The target was the phosphopantetheine attachment site from Actinomycetes, possibly a single domain of the protein.

Target sequence: MTGMDVRTGDPGLREQVESLVVLATGRAVSVDDLRGCGGSLDVAGVNSIAYINLIEALDRQFHVVVDPERDAEALSQVDGIVGLIRSAGVVDGQDRT

Starting antibody Fv, numbered sequentially along each chain: VH: QVQLQESGPGLVKPSETLSLTCTVSGFSGIILRMHWVRQAPGKGLEWLGVIYHDGSTSYNTPFTSRLTISVDTSKNQFSLKLSSVTAADTAVYYCARAYFTRFDHWGQGTLVTVSS VL: EIVLTQSPDFQSVTPKEKVTITCRASQSVRDNLHWYQQKPDQSPKLLIKHATTLVSGIPSRFSGSGSGTDFTLTINSLEAEDAATYYCQQRFRSLSTFGQGTKLEIK

Modelled complex:
């Protein structure tokens, strides 16, 4: 039953986050730029407007509410954003909706 | 400073639709999201829902069939419609801006009475 | 849904007393728990953000403590103007919910 574990054939969470960052910048920053900057959004040139777009996209797509006062360090790194999404508890293998 | 102002009819008949507008002033940027909260007389605060600047919404479960929140980004106006109202919908209605996890700006609120 | 339960629902208090209000979350919200004051006929006003951080302009007699599921709002020396209803609120990772409120009245 291939439909039961469709996520094994989908882009990994890291790649999904990279795509969201790219879209949040209006594609001014590429996936290659992010990877070349070690996953640092600041070093790759993500600006304030793009950060706002990214925060909204995380809320809409992953239902992750980001608090810049508590999550600023994590939000500035691709791996940090992955960590925020995983910490939301929706992806622990139990659906409590 | 950001100012939020709710407006609409103060009296609505049972079974009709309650319709409110929240106008944002003192702010020239994009409002990312707007929340609606209500408070029945003598009761606590009840979160109704949120609208994002792209028009997507999330509603509190009891209201999913009756509530519509919308936005006109050209006017910085947010609207709430609640259909099939009863006396239980009598409340002060607030629009509120969230700073991510918390509500840091509230309108003055507008009382809507549902009465024959 | 994360349910917030406040205690007590109502308390009659004397000026200069120390007042404690509790809020319990049905699951951990870490420190994403905020406190609001609402005086009669007014909009709610944010008092404390992130469980413990006093908002600018709020008197120092207010303080907050706790994390995870158990939170406390304290008024160390009650003033008559503190007669109000107090709410805890969370928007941890998803939907926002409020506690049912705690009403403080002056004796």
């Amino acid at each position: 039953m291939t439909g039961m574990d469709v996520r094994t054939g989908d882009p990994g969470l890291r790649e999904q986050v990279e795509s969201l960052v790219v879209l949040a910048t209006g594609r001014a920053v590429s996936v290659d730029d992010l990877r070349g900057c070690g996953g640092s959004l600041d070093v790759a040139g993500v600006n304030s407007i793009a950060y706002i777009n990214l925060i909204e996209a995380l809320d809409r797509q992953f239902h992750v509410v980001v608090d810049p006062e508590r999550d600023a360090e994590a939000l500035s790194q691709v791996d940090g954003i992955v960590g925020l999404i995983r910490s939301a508890g929706v992806v622990d293998g139990q659906d409590r909706t | 400073q950001v100012q939020l102002q709710e407006s609409g009819p103060g009296l609505v008949k049972p079974s009709e639709t309650l319709s409110l507008t929240c106008t944002v002033s003192g702010f020239s940027g994009i409002i990312l999201r707007m929340h609606w909260v209500r408070q029945a007389p003598g009761k606590g605060l009840e979160w109704l829902g949120v609208i994002y600047h792209d028009g997507s919404t999330s509603y509190n479960t009891p209201f999913t069939s009756r509530l519509t929140i919308s936005v006109d980004t050209s006017k910085n106006q947010f609207s709430l419609k609640l259909s099939s109202v009863t006396a239980a919908d009598t409340a002060v209605y607030y629009c509120a801006r969230a700073y991510f996890t918390r509500f840091d700006h509230w309108g003055q609120g507008t009382l809507v009475t549902v009465s024959s | 849904e994360i349910v917030l339960t406040q205690s007590p629902d109502f308390q009659s208090v004397t000026p200069k007393e120390k007042v404690t209000i509790t809020c319990r979350a049905s699951q951990s919200v870490r420190d994403n728990l905020h406190w609001y004051q609402q005086k009669p006929d007014q909009s709610p006003k944010l008092l404390i953000k992130h469980a413990t951080t006093l908002v600018s302009g709020i008197p120092s007699r207010f303080s907050g403590s706790g994390s995870g599921t158990d939170f406390t709002l304290t008024i160390n020396s009650l003033e008559a103007e503190d007669a109000a209803t107090y709410y805890c609120q969370q928007r941890f990772r998803s939907l926002s919910t409020f506690g049912q409120g705690t009403k403080l009245e002056i004796k």

All structures and effects on binding here were computational predictions, not measurements.

Heavy-chain p.Arg33Gly with light-chain p.Arg93Gly seemed to diminish predicted affinity. Light-chain Arg93, in CDR-L3, had bonded to the target's Val65 backbone, paired with Asp71 and rested against Ala88, whereas heavy-chain Arg33, in CDR-H1, only grazed the surface. The variant could not be placed reliably, so neither mutation could be singled out.

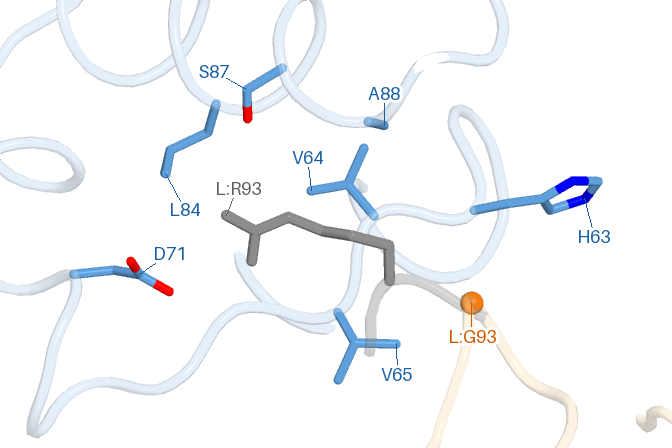
Light-chain p.Arg93Gly overlaid on the earlier pose, with the old side chain gray, the new residue orange and target residues, including Val65, Asp71 and Ala88, blue. Each close-up shows one of several predicted models, with close polar atoms joined by dashes; the text follows the consensus of the predictions, so the two can differ.

The binder was next altered by light-chain p.Asn32Tyr, and its modelled grip stayed about the same. In CDR-L1, asparagine had just brushed target Asp67, while the larger tyrosine lay against Arg70 and hydrogen-bonded to Asp71. Light-chain His50 lost its hydrogen bond to target Arg70, perhaps cancelling the gain. The starting sequence remained the working design.

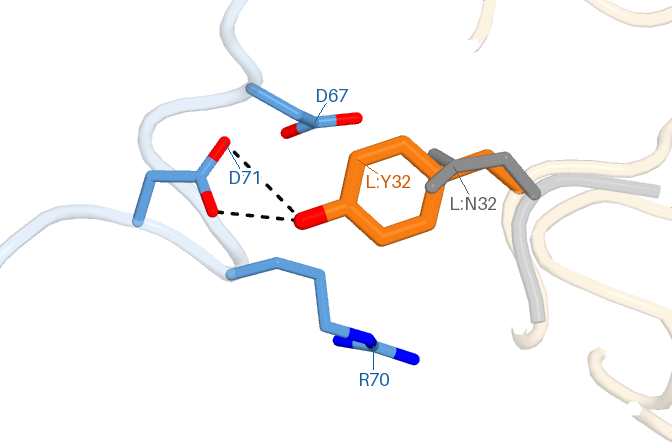
Light-chain p.Asn32Tyr beside target Asp67, Arg70 and Asp71.

For heavy-chain p.Phe100Tyr with light-chain p.Asp31Ile and p.Asn32Leu, the prediction was a setback. Heavy-chain Phe100, in CDR-H3, had covered target Ile55 and Pro68, and light-chain Asp31 had formed a salt bridge with target Arg70. Isoleucine cannot supply that charge, but without a dependable pose the cause remained uncertain.

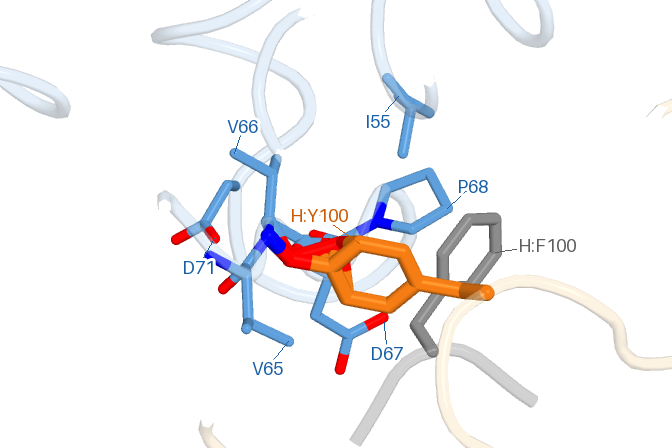
Heavy-chain p.Phe100Tyr near target Ile55 and Pro68.

The light-chain p.Phe92Leu variant was predicted to associate more readily than the working design, and replaced it. Phenylalanine had made no lasting contact, whereas leucine sat against target Ala88 and formed a backbone-to-backbone hydrogen bond with Val65. Heavy-chain Thr101 also engaged target Val65 and Asp67, and light-chain Ser94 reached the target's Asp59 backbone, although light-chain His50 lost its bond to target Arg70. The smaller side chain probably let CDR-L3 settle closer.

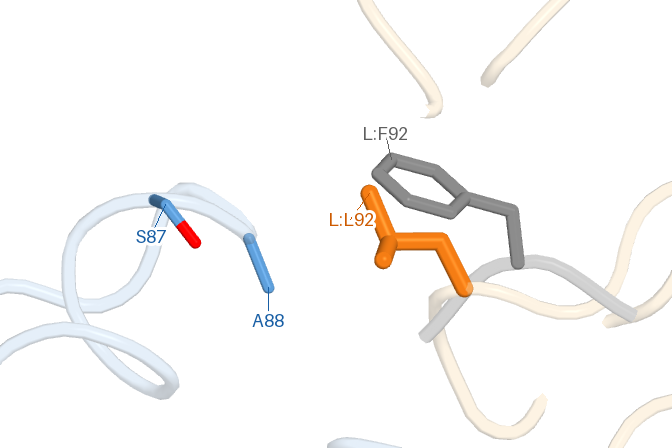
Light-chain p.Phe92Leu beside target Ser87 and Ala88.

Heavy-chain p.His53Ser appeared to enhance computed affinity and was kept. In the working design, this CDR-H2 histidine no longer held a steady contact. Serine hydrogen-bonded to target Glu56 through both backbone and side chain, suggesting that a short hydroxyl suited the carboxylate better than a ring.

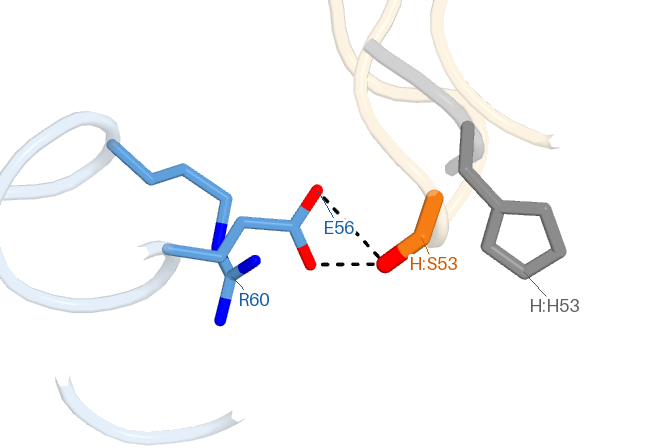
Heavy-chain p.His53Ser with target Glu56 and Arg60.

With heavy-chain p.Arg102Ala and light-chain p.Leu92Pro introduced, the predicted grip loosened greatly, and no convincing pose emerged. Alanine removed the CDR-H3 charge that had paired with target Asp67 and Glu69. Proline restricts the backbone and lacks an amide hydrogen, so it may have disrupted the backbone pairing with target Val65.

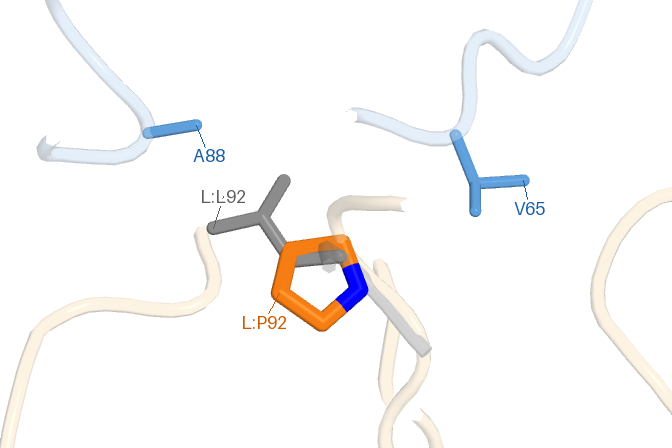
Light-chain p.Leu92Pro overlaid on the earlier pose near target Val65 and Ala88.

Heavy-chain p.Ser58Asn with p.Tyr99Lys amounted to a predicted improvement, and both were carried forward. Before and after, heavy-chain position 58 only skimmed target His63, and position 99 only skimmed target Glu69. Lysine might have offered longer-range attraction to that acid, but the contacts did not explain the gain.

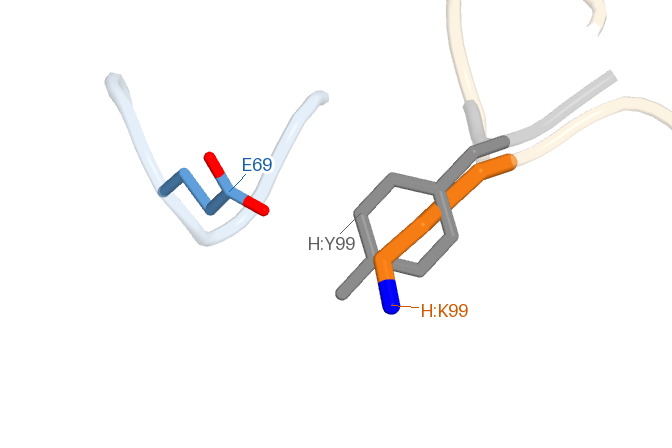
Heavy-chain p.Tyr99Lys near target Glu69.

The heavy-chain p.Arg33Tyr variant was expected to bind about as readily as the working design, and was not adopted. By now the arginine formed a salt bridge with target Glu56. Tyrosine kept the packing there and bonded to that residue's backbone instead. This looked like an even trade, although heavy-chain Asp54 ended up near the like-charged target Glu56 and heavy-chain Phe100 lost touch with target Ile52.

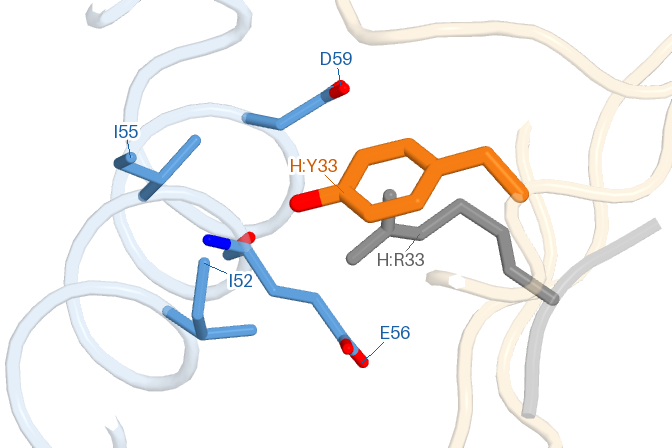
Heavy-chain p.Arg33Tyr among target Ile52, Ile55, Glu56 and Asp59.

Heavy-chain p.Lys99Asn and p.Thr101Ser with light-chain p.Asn32Tyr seemed to raise predicted affinity, and all entered the working design. Where light-chain Asn32 had been idle, tyrosine spread across target Val65, Val66, Asp67 and Arg70, hydrogen-bonding to the Asp67 backbone and to Asp71. Heavy-chain Asn99 made no stable contact, and Ser101 gave up threonine's hold on target Val65 and Asp67, while heavy-chain Asn58 gained a bond to target His63. Since the tyrosine alone had been neutral earlier, any benefit from it probably depended on its altered surroundings.

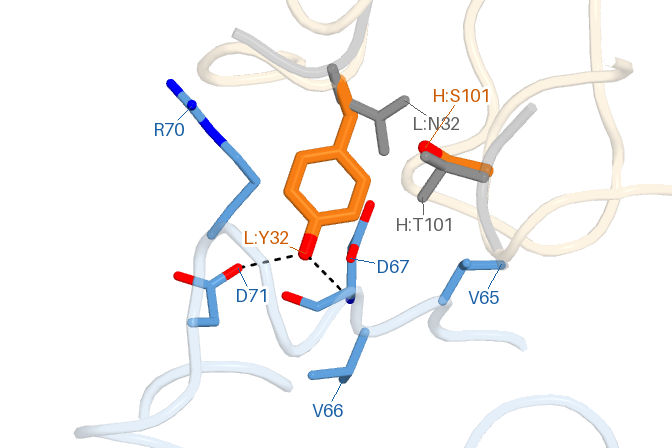
Light-chain p.Asn32Tyr and heavy-chain p.Thr101Ser by target Val65, Asp67, Arg70 and Asp71.

The binder then received light-chain p.Ser94Phe, which loosened its modelled grip. Serine had hydrogen-bonded to the side chain and backbone of target Asp59 and nestled against His63. Phenylalanine kept only the backbone pairing with target His63, and light-chain Tyr32 slipped off target Val66. The site apparently preferred a small polar residue.

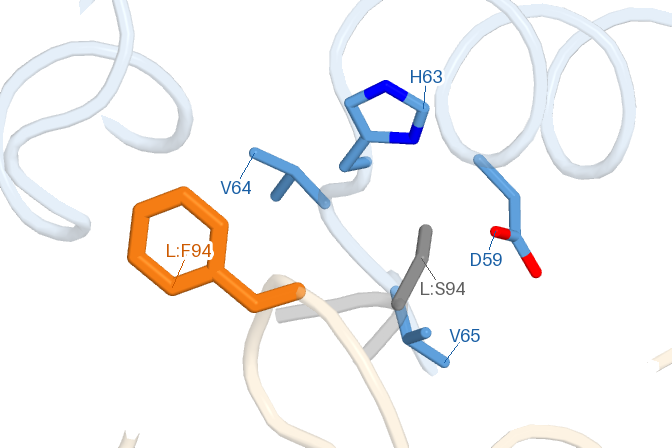
Light-chain p.Ser94Phe beside target Asp59 and His63.

The computed verdict on heavy-chain p.Tyr52Glu and p.Ser101Arg with light-chain p.Arg91Met was a large setback, with no trustworthy pose. Heavy-chain Tyr52 had lain across target Glu56, Asp59 and Arg60, so glutamate there likely faced repulsion from the acids. Methionine could not replace light-chain Arg91's salt bridge to target Asp59, and heavy-chain Arg101 added bulk where serine had scarcely touched. Any of these could have contributed.

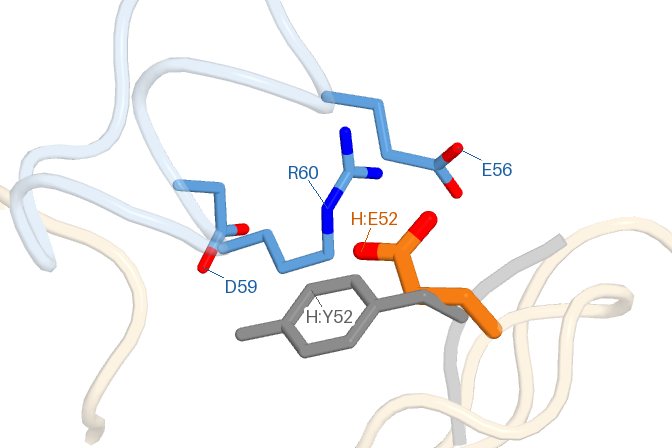
Heavy-chain p.Tyr52Glu overlaid on the earlier pose by target Glu56, Asp59 and Arg60.

A variant carrying heavy-chain p.Phe100Tyr and light-chain p.Arg91Trp was predicted to associate far less readily. Tyrosine preserved phenylalanine's contacts with target Ile55, Asp67 and Pro68. Tryptophan still touched target Val65 but lost the salt bridge to Asp59, and light-chain Leu92 and Ser94 also shed contacts. The missing charge was the likelier culprit, though it was not tested alone.

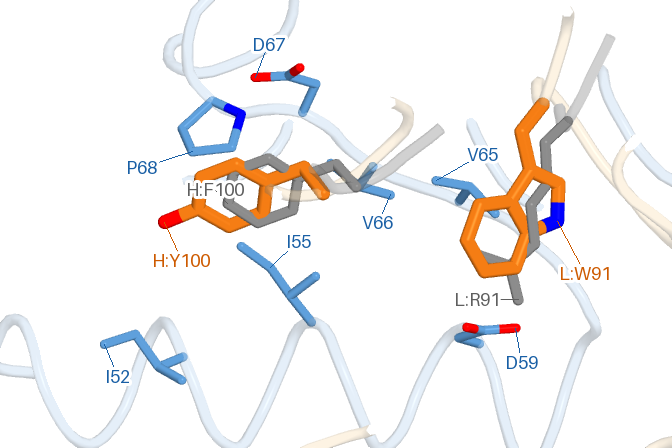
Heavy-chain p.Phe100Tyr and light-chain p.Arg91Trp with target Ile55, Asp59, Val65 and Pro68.

Heavy-chain p.Ser53Glu with light-chain p.Arg30His and p.Arg93Met appeared to lower computed affinity. Glutamate put a negative charge beside target Glu56, where serine's hydroxyl had bonded. Light-chain His30 traded a salt bridge with target Asp71 for contact with Ser87. Light-chain Met93 lay against target His63, Ala88 and Val90, without arginine's hydrogen bonds or its bridge to Asp95. Poorer charge matching overall was a plausible cause.

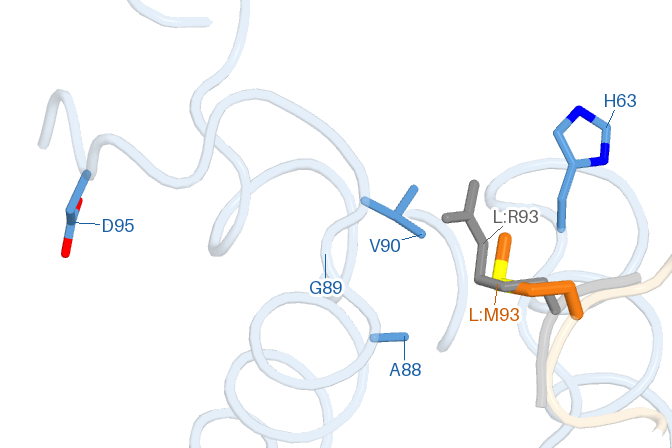
Light-chain p.Arg93Met near target His63, Ala88, Val90 and Asp95.

The light-chain mutations p.His50Thr, p.Arg93His and p.Ser94Gly were made together, and the predicted grip slackened sharply. In CDR-L2, threonine bonded to target Arg70 but let go of Asp67. The new histidine retained only contact with target Ala88, and glycine lost serine's bonds to target Asp59. Heavy-chain Arg102 also parted from target Glu69, so the damage may have reflected accumulated losses along the acidic surface.

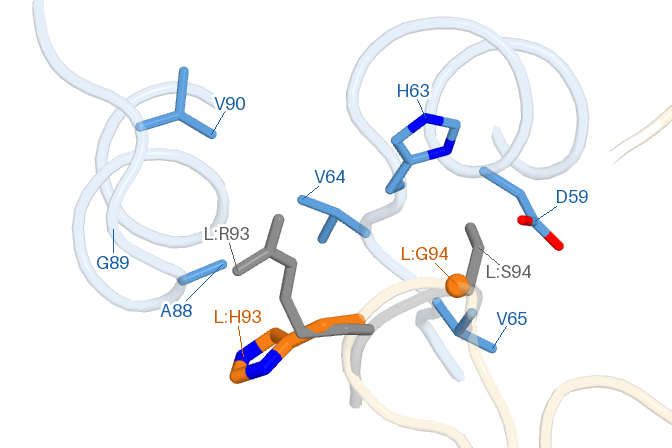
Light-chain p.Arg93His and p.Ser94Gly by target Asp59, His63 and Ala88.

Heavy-chain p.Arg33His and p.Tyr52His with light-chain p.His50Gln came out as a predicted setback. Heavy-chain His33 exchanged the salt bridge with target Glu56 for a hydrogen bond and packing, while heavy-chain His52 kept its bond to target Asp59 but no longer covered Glu56. Glutamine still engaged target Asp67 and Arg70, which pointed tentatively to a poorer fit around Glu56.

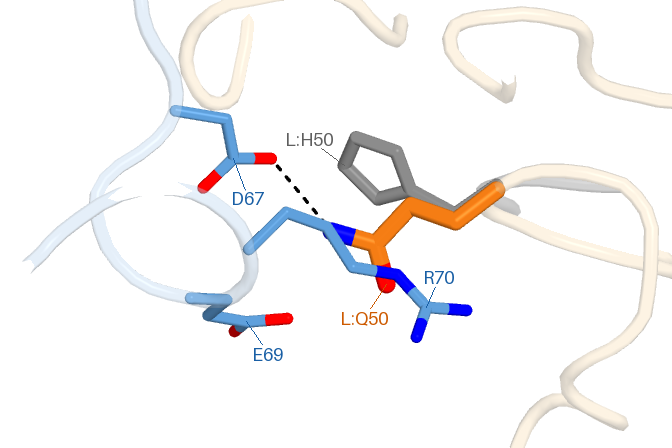
Light-chain p.His50Gln with target Asp67, Glu69 and Arg70.

The light-chain p.Arg93Val variant was modelled as associating about as readily as the working design, which stayed unchanged. Valine made only glancing contact, giving up arginine's bonds to the target's His63 and Ala88 backbones and its bridge to Asp95. Heavy-chain Asn58 also lost its bond to target His63. Those interactions apparently mattered less than they looked.

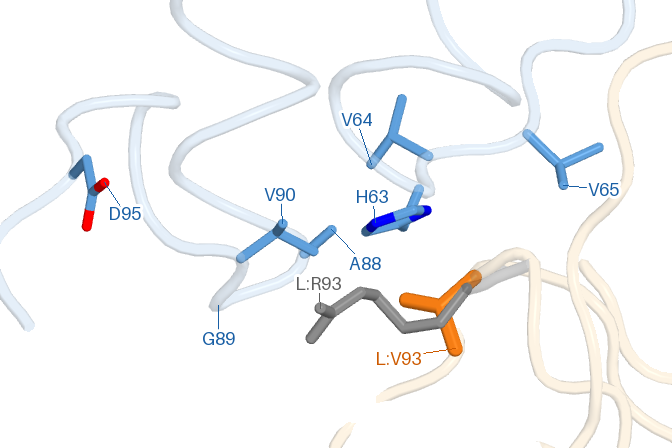
Light-chain p.Arg93Val near target His63, Ala88 and Asp95.

Heavy-chain p.Asn58Ser and p.Ser101Thr with light-chain p.Tyr32Asn, all returns to starting residues, seemed to reduce predicted affinity. Threonine regained its hold on target Val65 and Asp67, but serine lost the bond to target His63, and asparagine left the tyrosine's broad footprint nearly empty. This supported a role for the aromatic ring without isolating it.

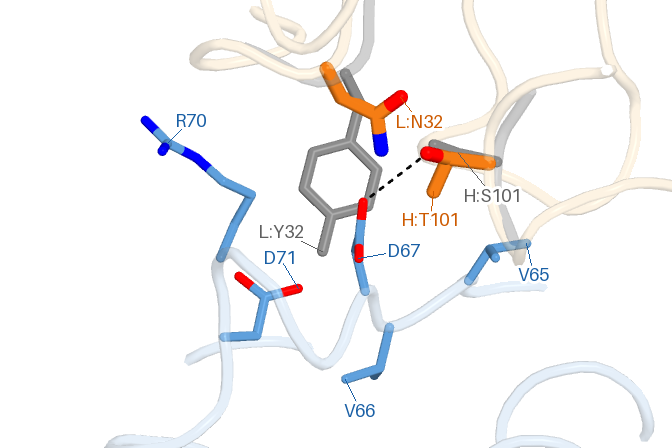
Light-chain p.Tyr32Asn and heavy-chain p.Ser101Thr by target Val65, Asp67, Arg70 and Asp71.

The best design overall was predicted to bind far better than the start. It carried heavy-chain p.His53Ser, p.Ser58Asn, p.Tyr99Asn and p.Thr101Ser, with light-chain p.Asn32Tyr and p.Phe92Leu.

Final sequence: VH: QVQLQESGPGLVKPSETLSLTCTVSGFSGIILRMHWVRQAPGKGLEWLGVIYSDGSTNYNTPFTSRLTISVDTSKNQFSLKLSSVTAADTAVYYCARANFSRFDHWGQGTLVTVSS VL: EIVLTQSPDFQSVTPKEKVTITCRASQSVRDYLHWYQQKPDQSPKLLIKHATTLVSGIPSRFSGSGSGTDFTLTINSLEAEDAATYYCQQRLRSLSTFGQGTKLEIK

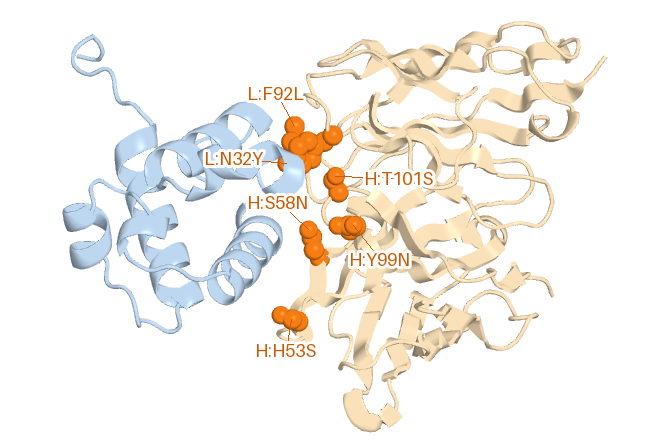
The final complex, with the target pale blue, the binder pale orange and side chains differing from the start as orange spheres.

The predictions favored meeting the target's acids with positive charges and hydrogen-bond donors. Target Asp59 looked central, held by light-chain Arg91 and Ser94 and heavy-chain Tyr52. Target Glu56 suited a small hydroxyl at heavy-chain 53, with arginine or tyrosine at heavy-chain 33. Heavy-chain Arg102 and light-chain Lys49 and His50 served the target's Asp67 and Glu69 patch, while heavy-chain Asp54 and light-chain Asp31 paired with target Arg60 and Arg70, respectively.

For packing, the favored design placed heavy-chain Phe100 over target Ile55 and Pro68, leucine at light-chain 92 by the target's Val65 backbone, and tyrosine at light-chain 32 together with serine at heavy-chain 101. Light-chain 93 tolerated valine despite arginine's extensive contacts. The predictions argued against a bulky ring at light-chain 94 and, less directly because the mutations came in groups, against acids at heavy-chain 52 or 53, proline at light-chain 92, and removing the charge from light-chain 91 or heavy-chain 102.